# Nanobody design against the recombinase IntI4

A histidine in a short loop marks the site studied here on IntI4, a site-specific recombinase from Gammaproteobacteria. Around it lie helices bearing hydrophobic side chains and, in the same loop, a lysine. The binder is a nanobody (VHH) of 114 residues. All complexes described are computer models, and every binding outcome is a prediction drawn from them, not a measurement.

Target sequence: MNKSPFLQHIIETMREKRYAKRTIEAYIYWIKFYINFHNKQHPAQLNDSDVETFLNFLVIKGKVAAQTQAGALNALSFLYKVIIEKPITLKLNFVRSQRQQKLPNAYLDIHCNKTIKLILNQCIMEKA

Starting nanobody: QVQLVESGGGLVQVGGSLRLSCVVSGSTFSLADLGWYRQAPGKRREMVADISFYDDLDYAGSVKGRFTISRDNAKKTSYLQMNNVKPEDTGVYYCRLEYKDPYWGQGTQVTVSS

The predicted pose of the binder on its target:
Amino acid sequence: MNKSPFLQHIIETMREKRYAKRTIEAYIYWIKFYINFHNKQHPAQLNDSDVETFLNFLVIKGKVAAQTQAGALNALSFLYKVIIEKPITLKLNFVRSQRQQKLPNAYLDIHCNKTIKLILNQCIMEKA
Amino acid sequence: QVQLVESGGGLVQVGGSLRLSCVVSGSTFSLADLGWYRQAPGKRREMVADISFYDDLDYAGSVKGRFTISRDNAKKTSYLQMNNVKPEDTGVYYCRLEYKDPYWGQGTQVTVSS
Repeated sequence: MNKSPFLQHIIETMREKRYAKRTIEAYIYWIKFYINFHNKQHPAQLNDSDVETFLNFLVIKGKVAAQTQAGALNALSFLYKVIIEKPITLKLNFVRSQRQQKLPNAYLDIHCNKTIKLILNQCIMEKA
Repeated sequence: QVQLVESGGGLVQVGGSLRLSCVVSGSTFSLADLGWYRQAPGKRREMVADISFYDDLDYAGSVKGRFTISRDNAKKTSYLQMNNVKPEDTGVYYCRLEYKDPYWGQGTQVTVSS
């Protein structure tokens, strides 16, 4: 259960807009990951470069497939456009993944993202 | 337009308890960081308690274990429960909400008498 009123607000907004349960779960996963990547700084205080940094991290350190990186971008685009009402500009500059997804289902990548969690933990320790 | 209205201030005896409330108008309550600050005469305004948008709690060292911040999203209300109050807790208490920009209430006076 998500105790954060911010995350609960996002879930309720997506339910009202009739998003599928699995899409809501995927978006919440990426939004939580993004928040924790930026040390729980409020996303409304972040800008396009903070989104670029996260997307670059997913490819350079996380080595995620292109479809997985696109899923993260979709979740963050929703966050900023719909929830925060401060849309990401169209001129984002980030490294795009060229890795092919072994399975055609991007949802399976989200459930099997143990590598990203390991790299995020390593990144946090290097910054300390 | 966001407006914050504090209530619940007043006179309280040392060792007593008081609960401050802050009602927020506007649609950003669930999205925001919420806090309570205080200012004694001749001192700068200081943080007392904070509850983040991500539900993380932070307290000034001088109030840890005695004060509790909480929120009620249905009522768009932030609370500060003040227990075992001390004379140094005397001051004007301000509710703060921050989402994109900070917003402050008008303040409510708390006076701790011996």

Residues are numbered sequentially along each chain, not by an antibody scheme. In the starting model, the binder's CDR1, CDR2 and CDR3 loops all reach that histidine, the target's His42. Each variant is made from the current lead and compared with it, beginning with the starting nanobody. Replacements always refer to the binder.

Variant 1. F53W/E98Q/K100R gives a large predicted loss. In the current lead, CDR2's Phe53 nestles among target Phe6, Ile35 and the loop from Lys40 to Pro43, a space that may be too tight for tryptophan. In CDR3, Glu98 only grazes target Gln45, while Lys100 hydrogen-bonds to the backbone of target Ile84, as arginine also could. The variant has no reliable modelled pose, so crowding at position 53 is only an inference.

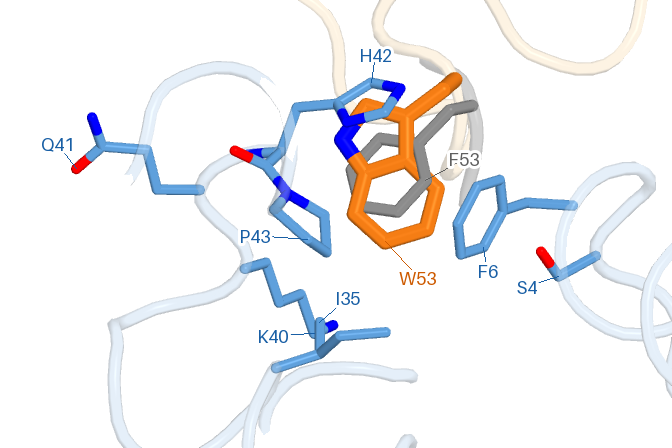
F53W among target Phe6, Ile35 and Lys40 to Pro43, with the old side chain gray, the new one orange and target residues blue. Dashes in these pictures mark polar contacts in a single prediction; the description keeps to bonds found in a majority of the models.

Variant 2. With F53L/Y54F/Y99L, the modelled interaction gets much weaker. Leucine removes the flat rings at position 53 and at CDR3 position 99, where tyrosine rests on target His42, Ala44 and Ile84. Phenylalanine at CDR2 position 54 lacks the hydroxyl that can hydrogen-bond to target Asn36. No dependable complex emerges, which may mean that smaller hydrophobic side chains cover these surfaces poorly.

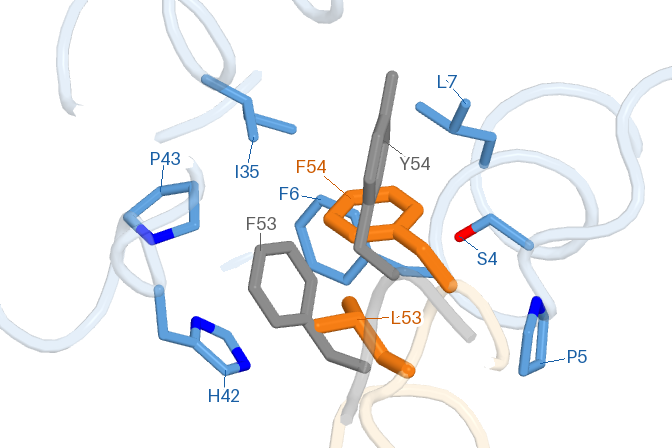
F53L and Y54F overlaid on the earlier design's pose, near target Phe6, Leu7, Ile35 and His42.

Variant 3. L31N/A32S/Y99P is expected to be a far weaker binder. CDR1's Leu31 packs against target Phe6 and His9, and its backbone hydrogen-bonds to target His42. Asparagine puts a polar amide against those rings, while serine replaces an alanine that hardly reaches His42. Proline at 99 removes the aromatic ring and constrains the CDR3 backbone. Either the asparagine or the proline could explain why the model finds no settled arrangement.

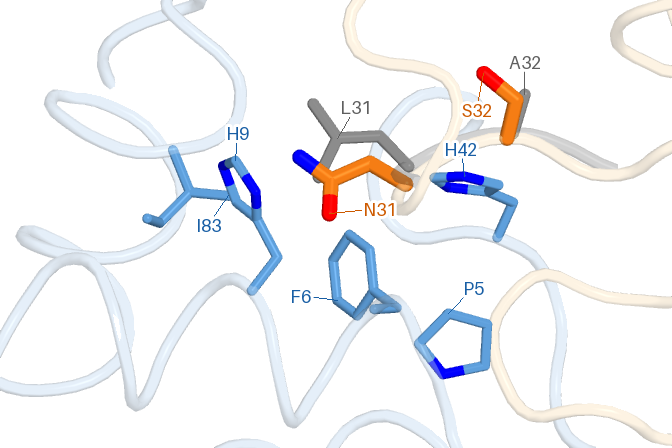
L31N and A32S overlaid on the earlier design's pose, beside target Phe6, His9 and His42.

Variant 4. S30G/L31F/F53I brings a steep predicted loss. CDR1's Ser30 lightly brushes target Pro5, Phe6 and His9, and glycine there would make the loop more flexible. The other replacements enlarge one hydrophobic side chain and shrink another, both next to target Phe6. The binder's placement becomes uncertain, suggesting that shape matters here as well as hydrophobicity.

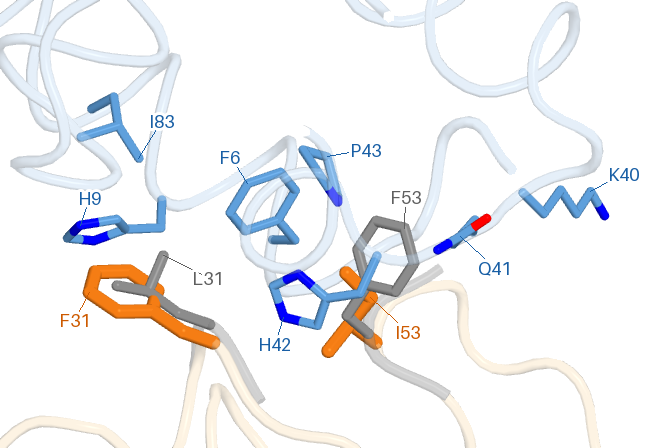
F53I and L31F with target Phe6, His9, His42 and Ile83.

Variant 5. For S30H/Y54Q/Y99F, the modelled interaction weakens sharply. Histidine adds bulk close to the target's first helix. Glutamine removes the Tyr54 ring that lies against target Ser4, Leu7, Ile35 and Lys40, whereas phenylalanine at 99 removes only a hydroxyl. Without a trustworthy pose, the effects cannot be separated.

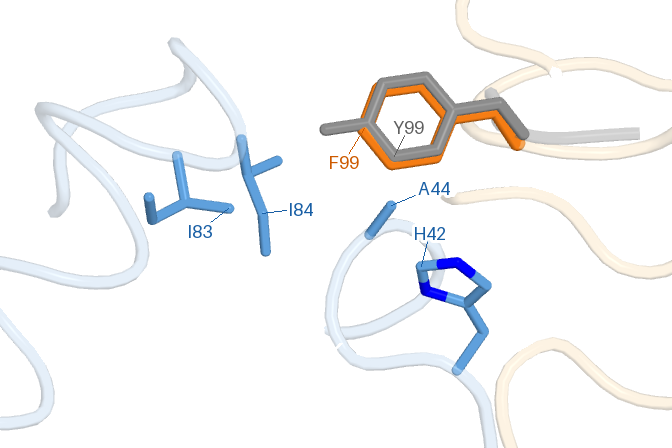
Y99F next to target His42, Ala44, Ile83 and Ile84.

Variant 6. L34I/Y99F/K100R gives a predicted gain and becomes the current lead, with all three replacements carried forward. Phe99 keeps the tyrosine's packing on target His42, Ala44 and Ile84 and its backbone hydrogen bond to target Gln45, so the hydroxyl appears dispensable. Arg100 retains the hydrogen bond to the Ile84 backbone and adds a backbone hydrogen bond with Gln45, though the lysine's packing on Ile84 is lost. CDR1 position 34 makes no steady target contact before or after.

Elsewhere, binder Leu31 now reaches target Ile83, binder Ser30 and framework Asn73 settle against target Pro5, and binder Tyr54 loses its hydrogen bond to target Asn36. This suggests a small reseating of the nanobody, which cannot be credited to one replacement. Y99F and K100R each appeared in an earlier predicted loss, so a poor combination need not count against all its parts.

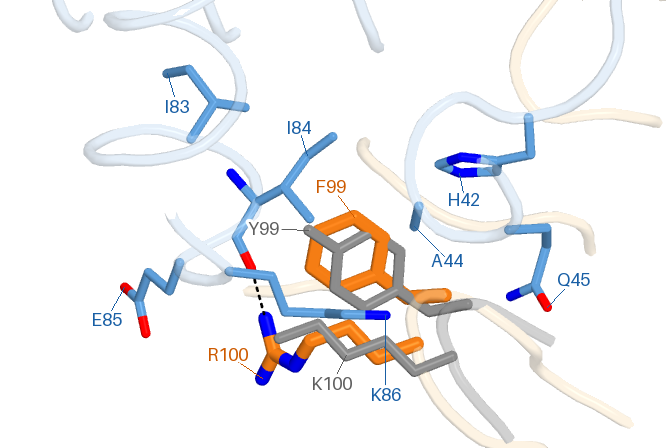
Y99F and K100R alongside target His42, Ala44, Gln45 and Ile84.

Variant 7. S30Y/F99S/R100W is expected to bind much more weakly. In the current lead, Ser30 hydrogen-bonds to target His9 and makes a backbone-to-backbone hydrogen bond with target Phe6, a close approach that may leave no room for tyrosine. Serine at 99 gives up the ring against target Ile84, and tryptophan at 100 is less able than flexible arginine to reach that residue's backbone. The model cannot place this variant with confidence.

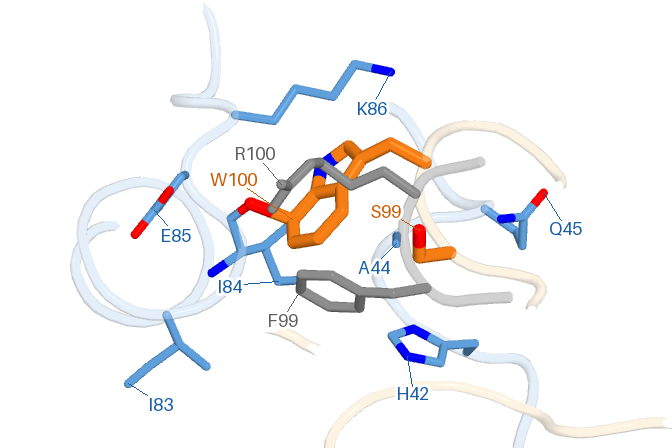
R100W and F99S near target His42, Ala44, Gln45 and Ile84.

Variant 8. A large predicted loss follows S27N/S30D/Y54F. CDR1's Ser27 is only at the fringe of target His9, but aspartate at 30 brings a charge into the close contact with that helix. Phenylalanine could in principle keep Tyr54's packing on target Leu7, Ile35 and Lys40, and the current lead already lacks the Asn36 hydrogen bond. Position 30 is therefore a plausible cause, although no reliable pose is available to check this.

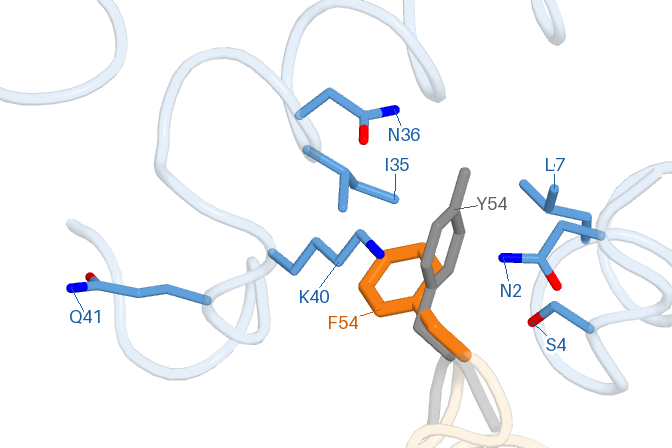
Y54F overlaid on the earlier design's pose, with target Leu7, Ile35, Asn36 and Lys40.

Variant 9. S27Q/L31N/E98H makes the modelled interaction far weaker. Positions 27 and 98 have only glancing contacts, whereas Leu31 now packs on target Phe6, His9 and Ile83. As in variant 3, asparagine at 31 comes with an unresolved pose. The repetition suggests that this largely nonpolar patch suits a small amide poorly.

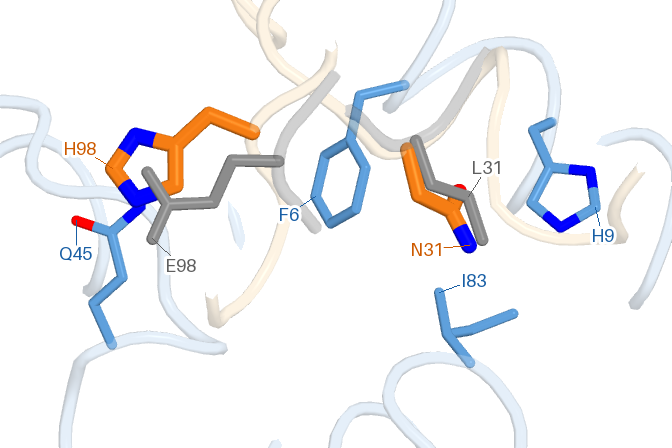
L31N and E98H with target Phe6, His9, Gln45 and Ile83.

Variant 10. T28I/E98G/P102T makes the modelled interaction stronger, and this variant becomes the current lead with all three replacements kept. Neither CDR1 position 28 nor CDR3 position 102 contacts the target steadily, before or after. Gly98 skims target His42 and Gln45 as the glutamate did, and binder Arg100 loses its backbone hydrogen bond with Gln45. The contacts do not explain the gain. Adding a glycine and removing a proline may let CDR3 sit more comfortably, but that is conjecture.

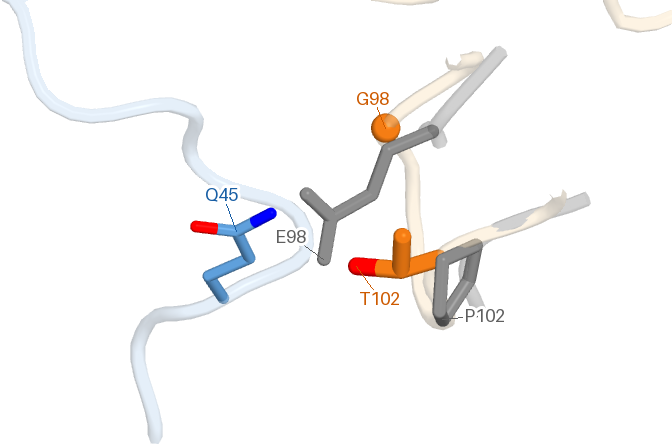
E98G and P102T, shown with target Gln45.

Variant 11. S30K/D33Q/G98A is expected to be a much weaker binder. Lys30 packs on target His9, but the serine's hydrogen bonds to His9 and the Phe6 backbone disappear. Binder Leu31 also leaves target Ile83, and binder Asn73 leaves target Pro5. CDR1's Gln33 and CDR3's Ala98 remain as peripheral as the residues they replace. A reasonable reading is that the long lysine keeps CDR1 from seating closely on the helix.

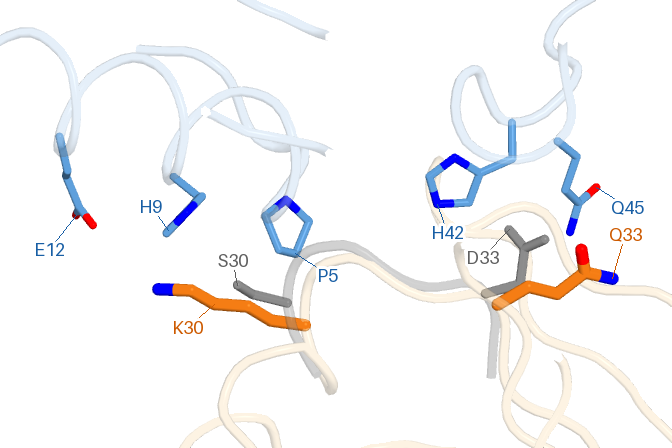
S30K and D33Q near target Pro5, His9, His42 and Gln45.

Variant 12. F53Y/Y54K/D55G results in a heavy predicted loss. Tyrosine adds a hydroxyl to the closely surrounded ring at 53. Lysine at 54 replaces aromatic packing with a positive charge near target Lys40, and glycine removes the Asp55 side chain that touches target Ser4. With this much of CDR2 altered, the pose is uncertain and no single cause stands out.

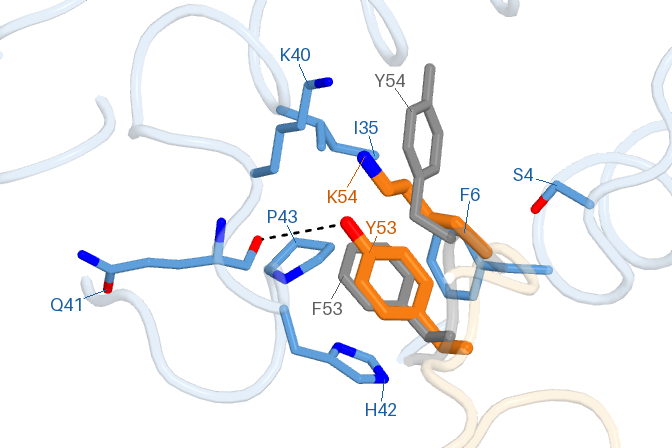
F53Y and Y54K with target Ser4, Phe6, Ile35, Lys40 and His42.

Variant 13. The modelled interaction also gets much weaker with Y54K/D56M/R100K. CDR2's Asp56 forms a salt bridge with target Lys40, which methionine cannot make, and Lys54 would put a like charge nearby. Lysine at 100 made the same Ile84 contacts in the starting design that arginine makes now. No convincing pose forms, and the charge changes around Lys40 seem the likelier cause.

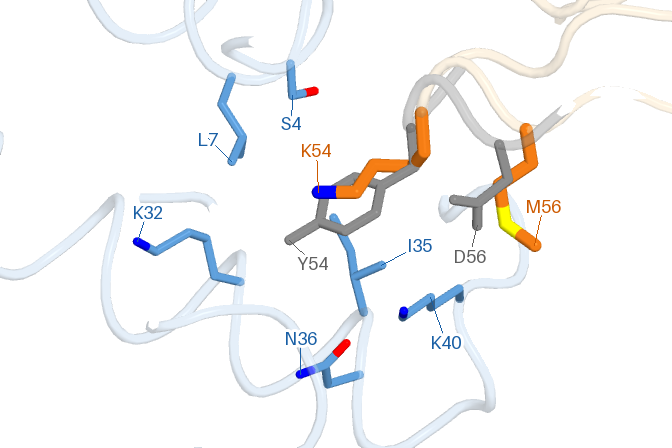
Y54K and D56M beside target Leu7, Lys32, Ile35, Asn36 and Lys40.

Variant 14. L31T/Y54R/G98L produces a large predicted loss. Arg54 leaves target Leu7 and Ile35, touching Ser4 and reaching the target's C-terminus, where it packs on Ala128 and hydrogen-bonds with Lys127. It also sits close to the like-charged target Lys40, and binder Asp56 loses its salt bridge. Thr31 keeps target Phe6, His9 and His42 but loses Ile83, while binder Ser30 loses its hydrogen bonds. New packing of binder Leu98 on target Gln45 and binder Asp55 on target Pro5 apparently does not compensate.

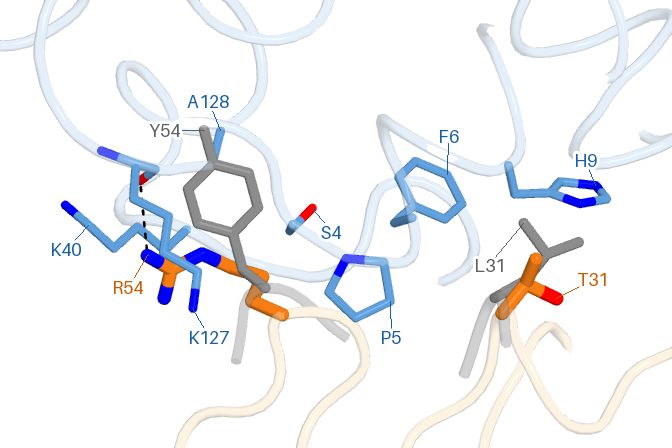
Y54R and L31T with target Phe6, His9, Lys40, Lys127 and Ala128.

Variant 15. S30V/L31D/D56E is expected to bind far more weakly. Valine has no hydroxyl to offer target His9, and aspartate at 31 sets a charge against target Phe6 and Ile83. Glutamate at 56 preserves the charge facing target Lys40, with a longer reach. The CDR1 replacements look more disruptive, but the model gives no firm pose to confirm it.

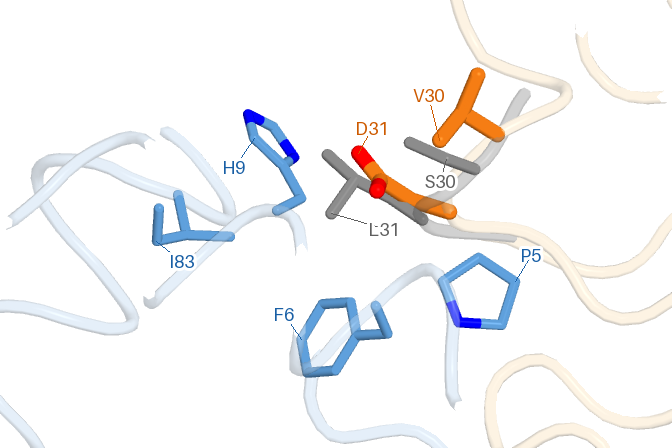
L31D and S30V against target Pro5, Phe6, His9 and Ile83.

Variant 16. With S27T/L31F/D55L, the predicted loss is large. Phe31 keeps the packing on target Phe6 and His9 and the backbone hydrogen bond to His42, but no longer contacts Ile83. Neighboring binder Ser30 loses its hydrogen bonds, perhaps because the larger ring shifts CDR1. Thr27 has no steady contact, Leu55 touches target Pro5 in place of Ser4, and binder Tyr54 picks up Ser4. As in variants 11 and 14, weaker predicted binding accompanies the loss of both the Ser30 bonds and the Ile83 contact.

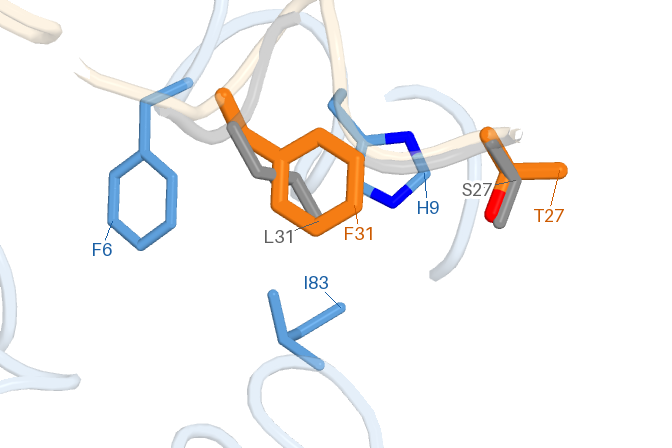
L31F and S27T near target Phe6, His9 and Ile83.

Variant 17. D33S/R100K/T102P leaves the modelled interaction much weaker. Asp33 scarcely meets target His42, Thr102 has no steady contact, and Arg100 holds the backbone of target Ile84. Lys100 and Pro102 both restore starting residues, yet the complex no longer models reliably. The contacts offer little explanation, and an indirect effect on loop shape is possible.

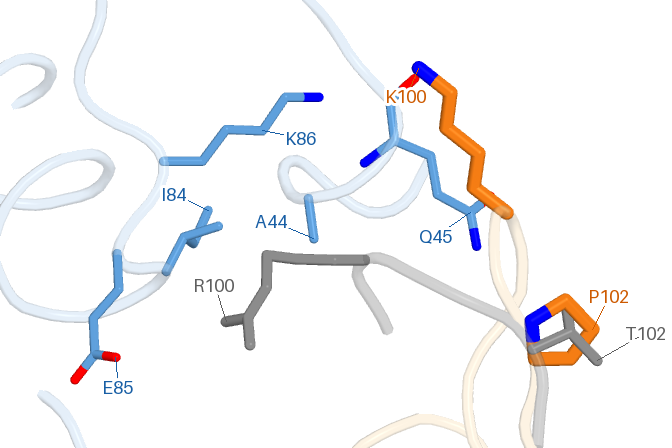
R100K and T102P overlaid on the earlier design's pose, with target Gln45 and Ile84 to Lys86.

The best design overall is variant 10, which carries T28I/L34I/E98G/Y99F/K100R/P102T relative to the start. It is expected to be a far stronger binder than the starting nanobody, and its interface is modelled with confidence.

Final nanobody: QVQLVESGGGLVQVGGSLRLSCVVSGSIFSLADIGWYRQAPGKRREMVADISFYDDLDYAGSVKGRFTISRDNAKKTSYLQMNNVKPEDTGVYYCRLGFRDTYWGQGTQVTVSS

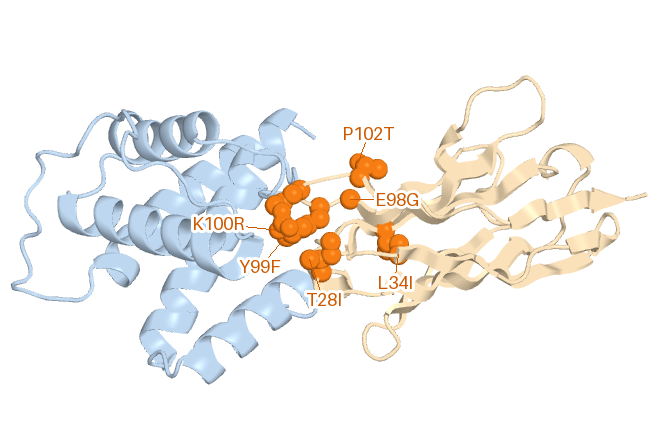
The whole final complex, with the target pale blue, the binder pale orange and side chains that differ from the start as orange spheres.

The predictions favor a close-fitting hydrophobic core around the target's Phe6 and His42, edged by polar contacts. Since replacements were always combined, each preference is an inference. In CDR1, they favor a small hydrogen-bonding serine at 30 against target Phe6 and His9, and leucine at 31 reaching Ile83. In CDR2, they favor phenylalanine at 53 between target Phe6, Ile35 and the His42 loop, tyrosine at 54 over Leu7 and Ile35, and aspartate at 56 paired with Lys40. In CDR3, they favor an aromatic ring at 99 against target His42, Ala44 and Ile84, with a long hydrogen-bond donor at 100, arginine in the best design, for the Ile84 backbone. Binder Asp55, Arg71 and Asn73 complete the rim at target Ser4 and Pro5.

The predictions disfavor bulk or charge at 30, polar or larger residues at 31, any tested reshaping of Phe53, and positive charge near target Lys40. Both predicted gains leave positions 30, 31 and 53 to 56 intact, changing only residues with little target contact or making conservative replacements in CDR3.